# Side-chain swaps at an antibody interface with an Alloprevotella DUF4369 protein

Target, a DUF4369 domain-containing protein from Alloprevotella: MRVFTTLLLLLISHSINAQQPFKGKFYSKSNHITLVLDLYESSIEVPGYSFLGKMNGYMKGNSSGDLYGVWLIVTHKVQANKATLRFVNDIGADTQEVEFTINSDGTYSYKAIGKNFIKKAIGRRLESIPALLKFELIGD

Starting antibody Fv: VH: QVQLVQSGAEVKKPGASVKVSCKASGYTFTNSFLHWVRQAPGQGLEWMGYIFSEAGFTKYNEKFKGKATMTSDTSASTAYMELSSLRSDDTAVYYCARFQRGKGTALYWGQGTTVTVSS VL: DIVMTQSPSTLSASVGDRVTITCKASQSIGNELAWYQQKPGKAPKLLISDASSLESGVPSRFSGSGSGTEFTLTISSLQPDDFATYFCQQAYSSPPTFGQGTKLEIK

Predicted complex (target, then binder):
């Protein structure tokens, strides 16, 4: 029982990641950006935006110097190891299409498609975040 | 300035449908949420749902699923709400509203559209 | 859904009076409470957000307080323009829900 329970917990943790690769909390270490996703059901409560209801996810920085604003996922499409995401902010200015792709090493590549509207604050100026980012799954 | 201008009053018979419009100006319609709120005569306010116009993304209050359909025409900066299978208890003033940035509170309101359902 | 209950339903008062309207939430909503004023034939007007934050252009005689489940709207010295119906609204969760309203009438 206990040995079987321990193996089951390890398998469940590994299986959840392998079965639902676009569900969890993801972090870009070099950019200090968090991406929280569930592309399998609308289960995510967006901090400060609970009045909009549960969504498929959001992206935010540790501070405005890492990412300005909170970006909400309004559409998604999953095809094999790639998710196409559309981000919006409730400030009402911009949308951003992003490809989020699983790499062979288990990391995730983020690629902004078209013009890059997502910014970070540098003093009093807004500057584009990199169009290409790397994320690691850090939790459920 | 931000303005929301709604279509005029409607009188309908039970079983008909009605489509209310809300034309927005003074902000970027395509990148914003637009909410619908109703007020039955002598009653309080009920949130019906919202649309994010560019993506056609909608969320409905469960009470109004199947009754209300929200759409938009981004080229005309106009949101629509259609009410189907009208009943006398659908008689109300219907408002479109834009919420404050980052808050669940309605700062800008249309003037309201009165829909009266009577035989 | 979070139920918002206002009291009283109707309030009679005179110009110069201090009036208080109460709103109760069926569960804790933190400070995510708004107050609206509505005059006959008009759309609601936002007075207060986040329980106590006065909107631009709203007279300082209006104030809001409370957190959790109990909230108040206070008008410190009632003016003729203040006779209207007042609604509270929780902004905490979907669906946003409103109180049934308090009609403030001339005594």
């Amino acid at each position: 029982m206990r040995v079987f329970t321990t193996l089951l917990l390890l398998l469940i943790s590994h299986s959840i990641n392998a079965q639902q690769p676009f569900k969890g909390k993801f972090y870009s270490k070099s950019n200090h950006i968090t991406l929280v996703l569930d592309l399998y059901e609308s289960s995510i409560e967006v901090p400060g935006y609970s009045f909009l209801g549960k969504m498929n996810g959001y992206m935010k920085g540790n501070s405005s110097g890492d990412l300005y604003g909170v970006w909400l996922i309004v559409t998604h499409k999953v095809q094999a190891n790639k998710a196409t995401l559309r981000f919006v902010n409730d400030i009402g200015a911009d949308t951003q299409e992003v490809e989020f792709t699983i790499n062979s090493d288990g990391t995730y590549s983020y690629k902004a498609i078209g013009k890059n509207f997502i910014k970070k604050a540098i003093g009093r100026r807004l500057e584009s975040i990199p169009a290409l980012l790397k994320f690691e799954l850090i939790g459920d | 300035q931000v303005q929301l201008v709604q279509s005029g009053a409607e009188v309908k018979k039970p079983g008909a449908s009605v489509k209310v419009s809300c034309k927005a100006s003074g902000y970027t319609f395509t990148n914003s949420f637009l909410h619908w709120v109703r007020q039955a005569p002598g009653q309080g306010l009920e949130w019906m749902g919202y649309i994010f116009s560019e993506a056609g993304f909608t969320k409905y209050n469960e009470k109004f699923k199947g009754k209300a359909t929200m759409t938009s025409d981004t080229s005309a900066s106009t949101a629509y709400m259609e009410l189907s299978s009208l009943r006398s208890d659908d008689t109300a003033v219907y408002y479109c509203a834009r919420f404050q940035r980052g808050k669940g509170t309605a700062l800008y309101w249309g003037q309201g559209t009165t829909v009266t359902v009577s035989s | 859904d979070i139920v918002m209950t206002q009291s009283p339903s109707t309030l009679s008062a005179s110009v110069g009076d201090r009036v208080t309207i109460t709103c109760k939430a069926s569960q804790s909503i933190g400070n995510e409470l708004a107050w609206y004023q509505q005059k006959p034939g008009k759309a609601p007007k936002l007075l207060i957000s986040d329980a106590s934050s006065l909107e631009s252009g709203v007279p300082s005689r209006f104030s809001g307080s409370g957190s959790g489940t109990e909230f108040t709207l206070t008008i410190s010295s009632l003016q003729p323009d203040d006779f209207a119906t007042y609604f509270c609204q929780q902004a905490y969760s979907s669906p946003p829900t409103f109180g049934q309203g308090t009609k403030l009438e001339i005594k």

The site combined helical residues S50, F51, L52, D90 and I91 with strand residues V74, R86, V88 and A93 to T95, plus adjoining loops. It offered hydrophobic side chains, backbone groups and charges of both signs, mostly contacted by the heavy chain.

Binder residues carry H: or L: for the heavy or light chain, and target residues have no prefix. Numbering is sequential along each chain, not an antibody scheme. All structures and outcomes were computed, and none was confirmed by experiment. Each variant was made from and compared with the current lead, initially the starting Fv.

## 1. H:N31D + L:S93G + L:P96I

H:N31 in CDR-H1 lay against A93 and D94 and hydrogen-bonded to the A93 backbone. In CDR-L3, L:S93 grazed S50 and F51, and L:P96 grazed F51.

Predicted binding was reduced, and the swaps were dropped. L:I96 packed against F51 and L:G93 stayed peripheral, but H:D31 lost the asparagine's contacts and only brushed I91. The H:G102 backbone hydrogen bond moved from D90 to Y49. Repulsion between H:D31 and D94 may have contributed, although no swap was isolated.

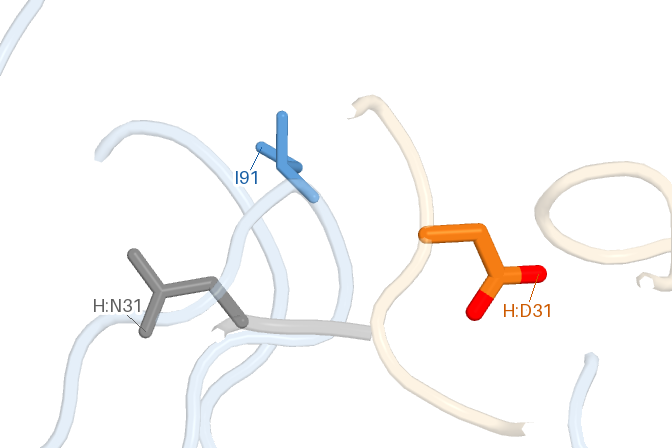
H:N31D near I91, with the old binder overlaid on the new pose, the old side chain gray, the new one orange and the target blue. These views use one predicted model apiece and draw its polar contacts as dashes; a bond that most other predictions lack is treated as absent in the text.

## 2. H:F57W

H:F57 in CDR-H2 rested on M55 and V74. The swap was computed to be strongly unfavorable and was discarded. No reliable pose emerged, so contacts could not explain the loss. The larger indole may not have fitted this hydrophobic patch.

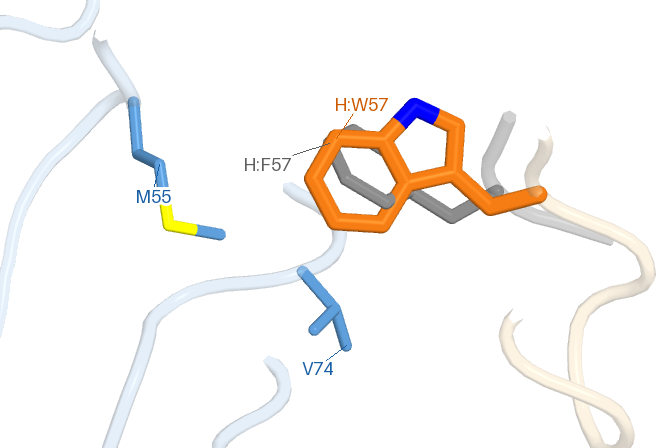
H:F57W with target residues M55 and V74.

## 3. L:S94W

L:S94 in CDR-L3 lay against F51. Predicted binding was essentially unchanged, and the current lead stood. L:W94 contacted F51, L52 and G53 and formed a backbone-to-backbone hydrogen bond with S50, while H:K59 reached G53. The contacts did not explain why this broader footprint brought no gain.

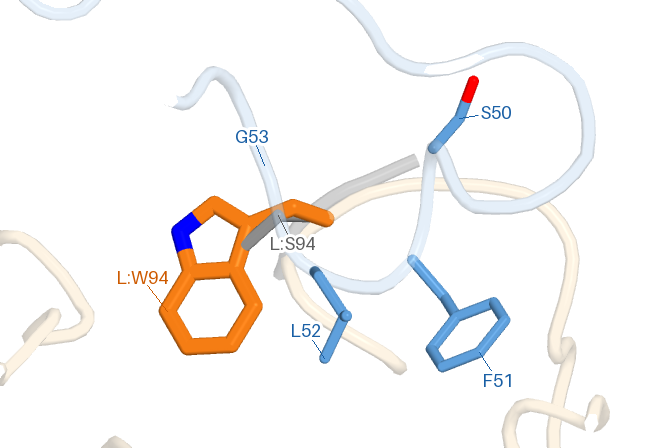
L:S94W with S50, F51, L52 and G53.

## 4. H:N31D + H:L34I + H:R101Q

H:N31 engaged A93 and D94, while nearby H:L34 had no consistent target contact. H:R101 in CDR-H3 lay against I91 and hydrogen-bonded to its backbone.

The variant was disfavored by the calculation and set aside. H:Q101 preserved both I91 interactions, and H:I34 remained outside the interface. H:D31 touched A93 and T95 without the hydrogen bond, and H:F33 lost contact with L52. Adding an acid and removing a base plausibly suited the region around D90 and D94 poorly.

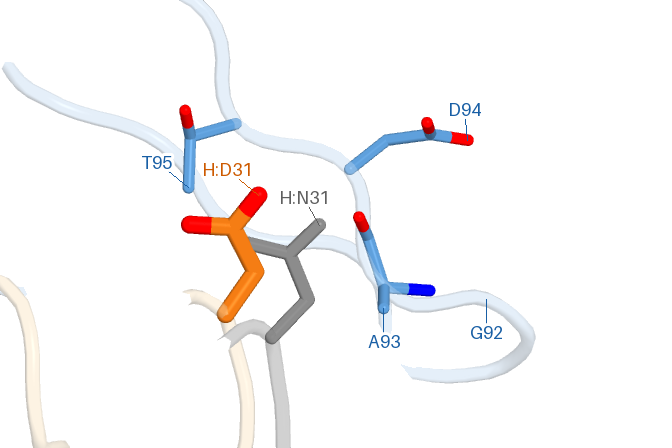
H:N31D with G92, A93, D94 and T95.

## 5. H:F99R

H:F99 in CDR-H3 packed against F51. Predicted binding was improved, making this variant the current lead. H:R99 kept the F51 contact and added a salt bridge to D90. Arginine probably served both neighbors, offering a long side chain to the ring and a positive tip to the carboxylate.

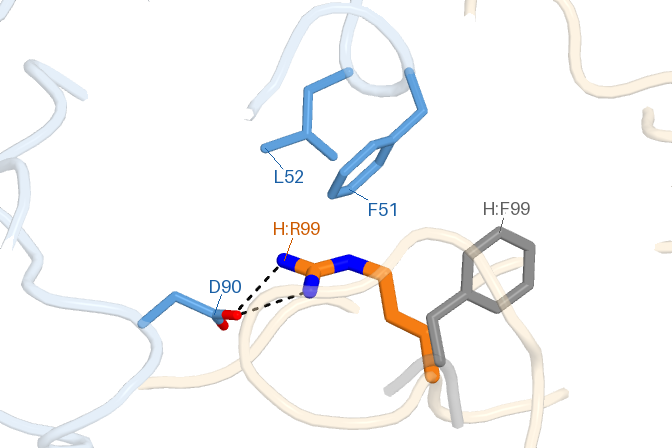
H:F99R with F51, L52 and D90.

## 6. H:N31K

In the current lead, H:N31 touched A93 and hydrogen-bonded to its backbone. The modelled interaction got stronger, and the swap was carried forward. H:K31 lay along A93 and T95 and hydrogen-bonded to T95 instead, while H:A55 gained contact with V74. Lysine's reach probably helped. Its charge may also have suited the nearby acids, although no salt bridge appeared.

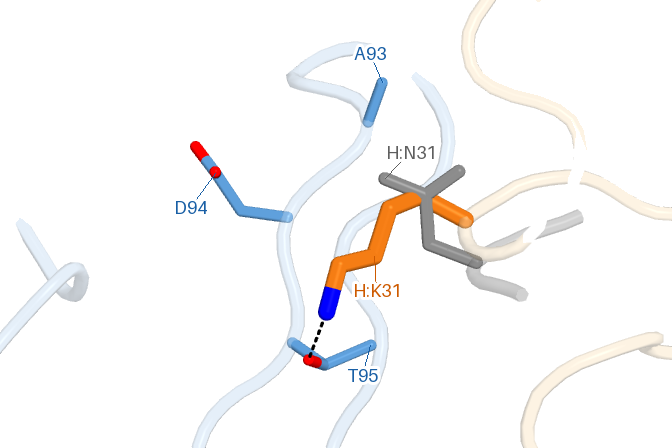
H:N31K with A93, D94 and T95.

## 7. H:Y50T

H:Y50 in CDR-H2 both packed against L52 and hydrogen-bonded to its backbone. The swap was predicted to be highly deleterious and was rejected. H:T50 touched F51 instead, and the pose shifted. H:F33 gained Y49, F51 and D90, but H:K31 lost T95 and H:F52 lost V74. Threonine retains a hydroxyl, yet was probably too short to anchor the binder at L52.

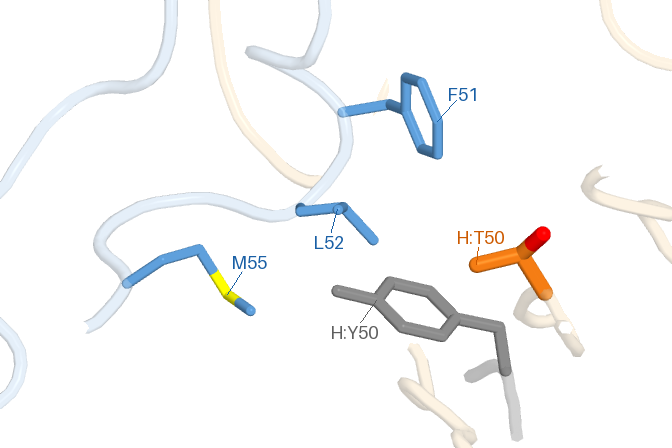
H:Y50T with F51, L52 and M55.

## 8. H:F33I + H:F52L + H:R99N

H:F33 in CDR-H1 contacted L52, L72 and V88, and H:F52 in CDR-H2 covered V74, V88 and T95. H:R99 engaged F51 and D90.

The modelled interaction got weaker, so the current lead was retained. H:I33 touched Y49 and L52, H:L52 only skimmed V74, and H:N99 kept F51 without the salt bridge. The binder moved, gaining contacts along Y49 to F51 but losing the H:E54 salt bridge to R86 and the hold of H:K31 on T95. Together, the smaller side chains apparently loosened the fit against the strands.

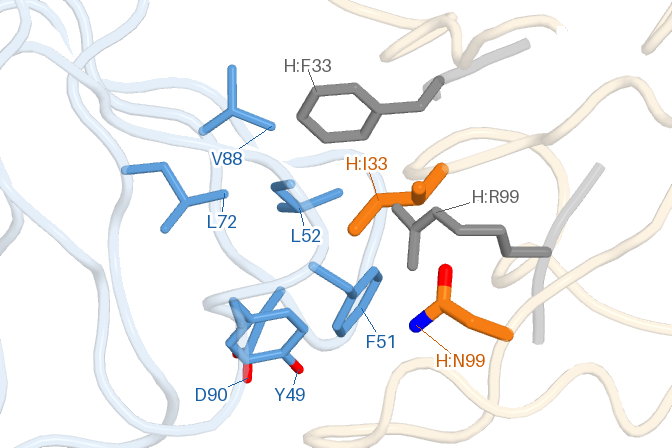
H:F33I + H:R99N with Y49, F51, L52, L72, V88 and D90.

## 9. H:H35W + H:A55T + H:G104V

These positions spanned the three heavy-chain CDRs: H:H35 grazed L52, H:A55 rested on V74, and H:G104 brushed F51. The calculation strongly disfavored the combination, which was not kept. The binder could not be placed with confidence. All three swaps added bulk, so crowding was possible, but the cause remained unresolved.

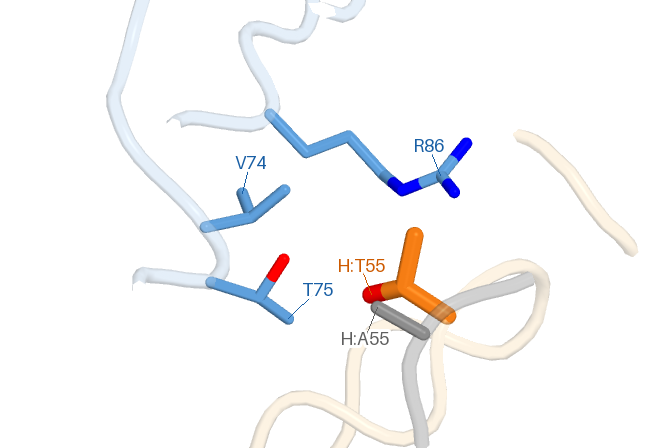
H:A55T with V74, T75 and R86.

## 10. H:G104W

H:G104 in CDR-H3 made only marginal contact with F51. Predicted binding was sharply reduced, and glycine stayed. H:W104 packed against F51 and H:F33 gained G92, but H:F33 lost L72 and H:K31 lost T95. The loop may have needed glycine's small size or backbone freedom to keep the other contacts aligned.

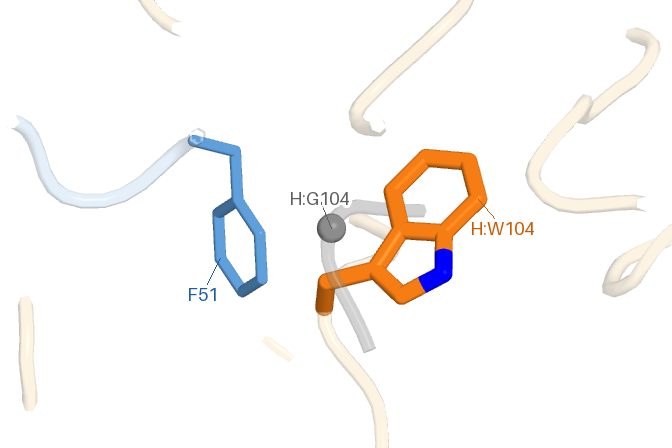
H:G104W with target residue F51.

## 11. H:K31D + H:R101Y + H:G104Y

H:K31 engaged A93 and T95, and H:G104 brushed F51. H:R101 now contacted D90, I91 and A93 and hydrogen-bonded to the D90 backbone.

This variant was computed to be very unfavorable and was dropped. H:D31 kept only A93, H:Y101 kept only I91, and H:Y104 lay against F51. The H:R99 salt bridge and the H:A55 contact with V74 disappeared. Lost positive charge and bulk at H:104 were both plausible causes, but could not be separated.

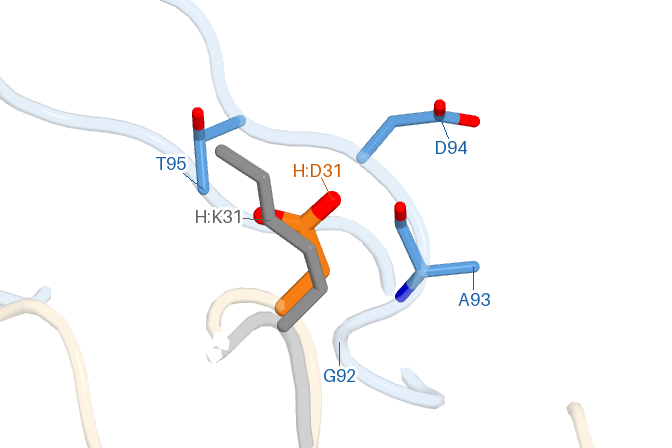
H:K31D with G92, A93, D94 and T95.

## 12. H:S53P + H:A106N + L:A91W

Neither H:S53 in CDR-H2 nor H:A106 in CDR-H3 contacted the target consistently, and L:A91 in CDR-L3 scarcely reached F51.

The combination was predicted to be beneficial and became the current lead. L:W91 packed against F51, H:P53 and H:N106 remained outside the interface, and H:F33 lost L72. Aromatic packing was the most visible explanation, but either heavy-chain swap could have helped by shaping its loop.

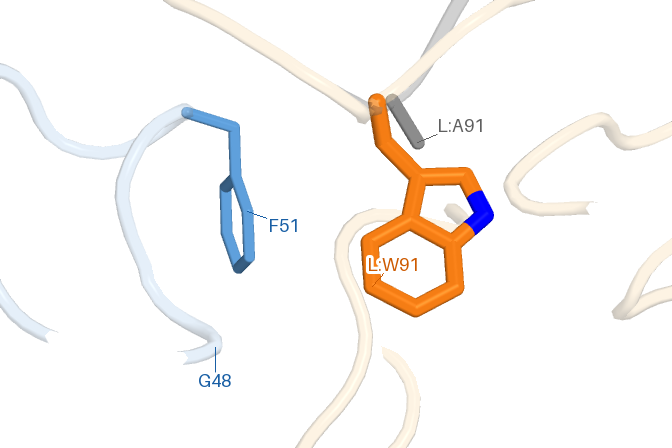
L:A91W with G48 and F51.

## 13. L:S94T

By this stage, L:S94 touched F51 and shared a backbone-to-backbone hydrogen bond with S50. The swap was predicted to be roughly neutral and was not adopted. L:T94 kept both interactions and added G53. As with tryptophan, the extra contact seemed to matter little, and the backbone bond required no particular side chain among those tried.

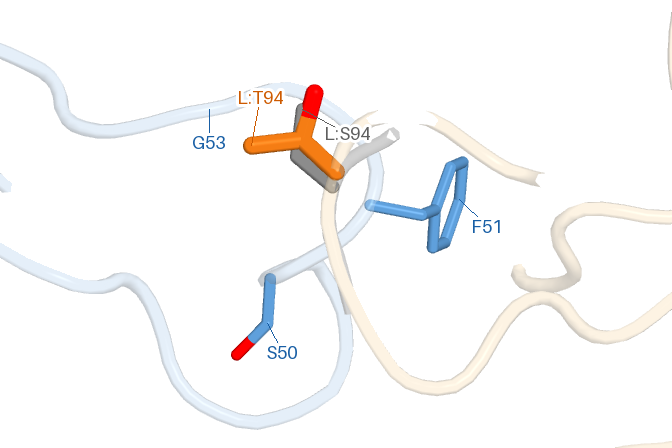
L:S94T with S50, F51 and G53.

## 14. H:F57W

H:F57 still rested on M55 and V74 in the current lead. The modelled interaction got much weaker, and phenylalanine was retained. As in variant 2, the pose was too uncertain to interpret. The same result in two backgrounds suggested a local limit on ring size or shape.

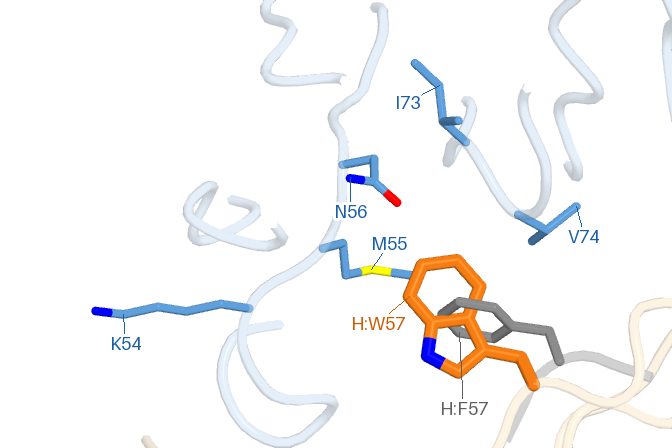
H:F57W with K54, M55, N56, I73 and V74.

## 15. L:Y92I

L:Y92 in CDR-L3 lightly touched S50 and F51. Predicted binding was about the same, leaving the current lead in place. L:I92 made the same glancing contacts, suggesting that the ring contributed little.

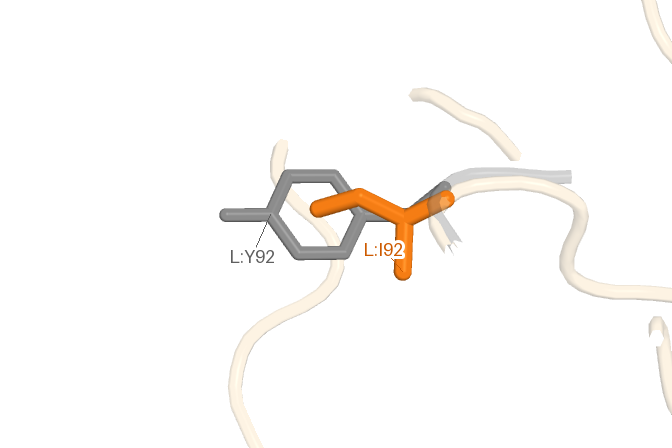
L:Y92I, with no target residue close enough to be drawn.

## Final design and target preferences

Variant 12 was the best overall, carrying H:N31K + H:S53P + H:F99R + H:A106N + L:A91W. Its predicted binding was greatly improved over the start, and its interface was modelled with confidence.

Final sequence: VH: QVQLVQSGAEVKKPGASVKVSCKASGYTFTKSFLHWVRQAPGQGLEWMGYIFPEAGFTKYNEKFKGKATMTSDTSASTAYMELSSLRSDDTAVYYCARRQRGKGTNLYWGQGTTVTVSS VL: DIVMTQSPSTLSASVGDRVTITCKASQSIGNELAWYQQKPGKAPKLLISDASSLESGVPSRFSGSGSGTEFTLTISSLQPDDFATYFCQQWYSSPPTFGQGTKLEIK

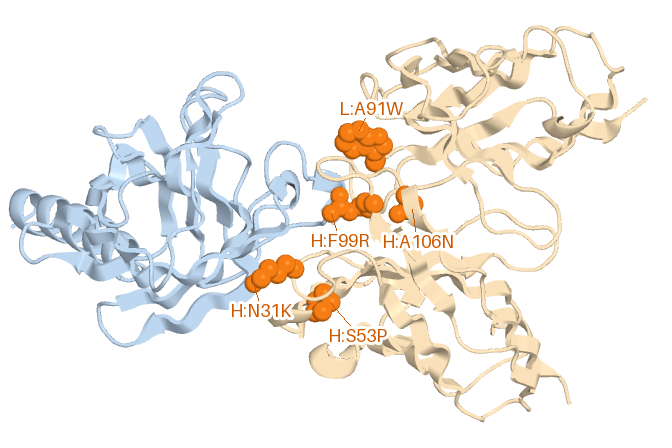
The final complex, with the target pale blue, the binder pale orange and side chains that differ from the start as orange spheres.

The predictions favored long, positive side chains near the target's acidic stretch: arginine at H:99 to span F51 and D90, and lysine at H:31 to reach T95. Aromatic residues carried the hydrophobic contacts, with H:Y50 on L52, H:F33 on L52 and V88, H:F52 on V74 and V88, and H:F57 on M55 and V74. L:W91 covered F51, although it was favored only as part of a combination. The H:E54 salt bridge to R86 and the hydrogen bonds from H:K59 to the K54 backbone and from the H:G102 backbone to D90 were retained but never tested directly.

The calculations argued against tryptophan at H:57, threonine at H:50 and bulk at H:104. On the weaker evidence of combined swaps, they also disfavored aspartate at H:31, replacing H:R101 beside I91, and shrinking H:F33 and H:F52. L:92 and L:94 tolerated the swaps tried without gain. Overall, the predictions favored a binder that covered F51 and L52 while keeping its hold on D90, V74 and T95.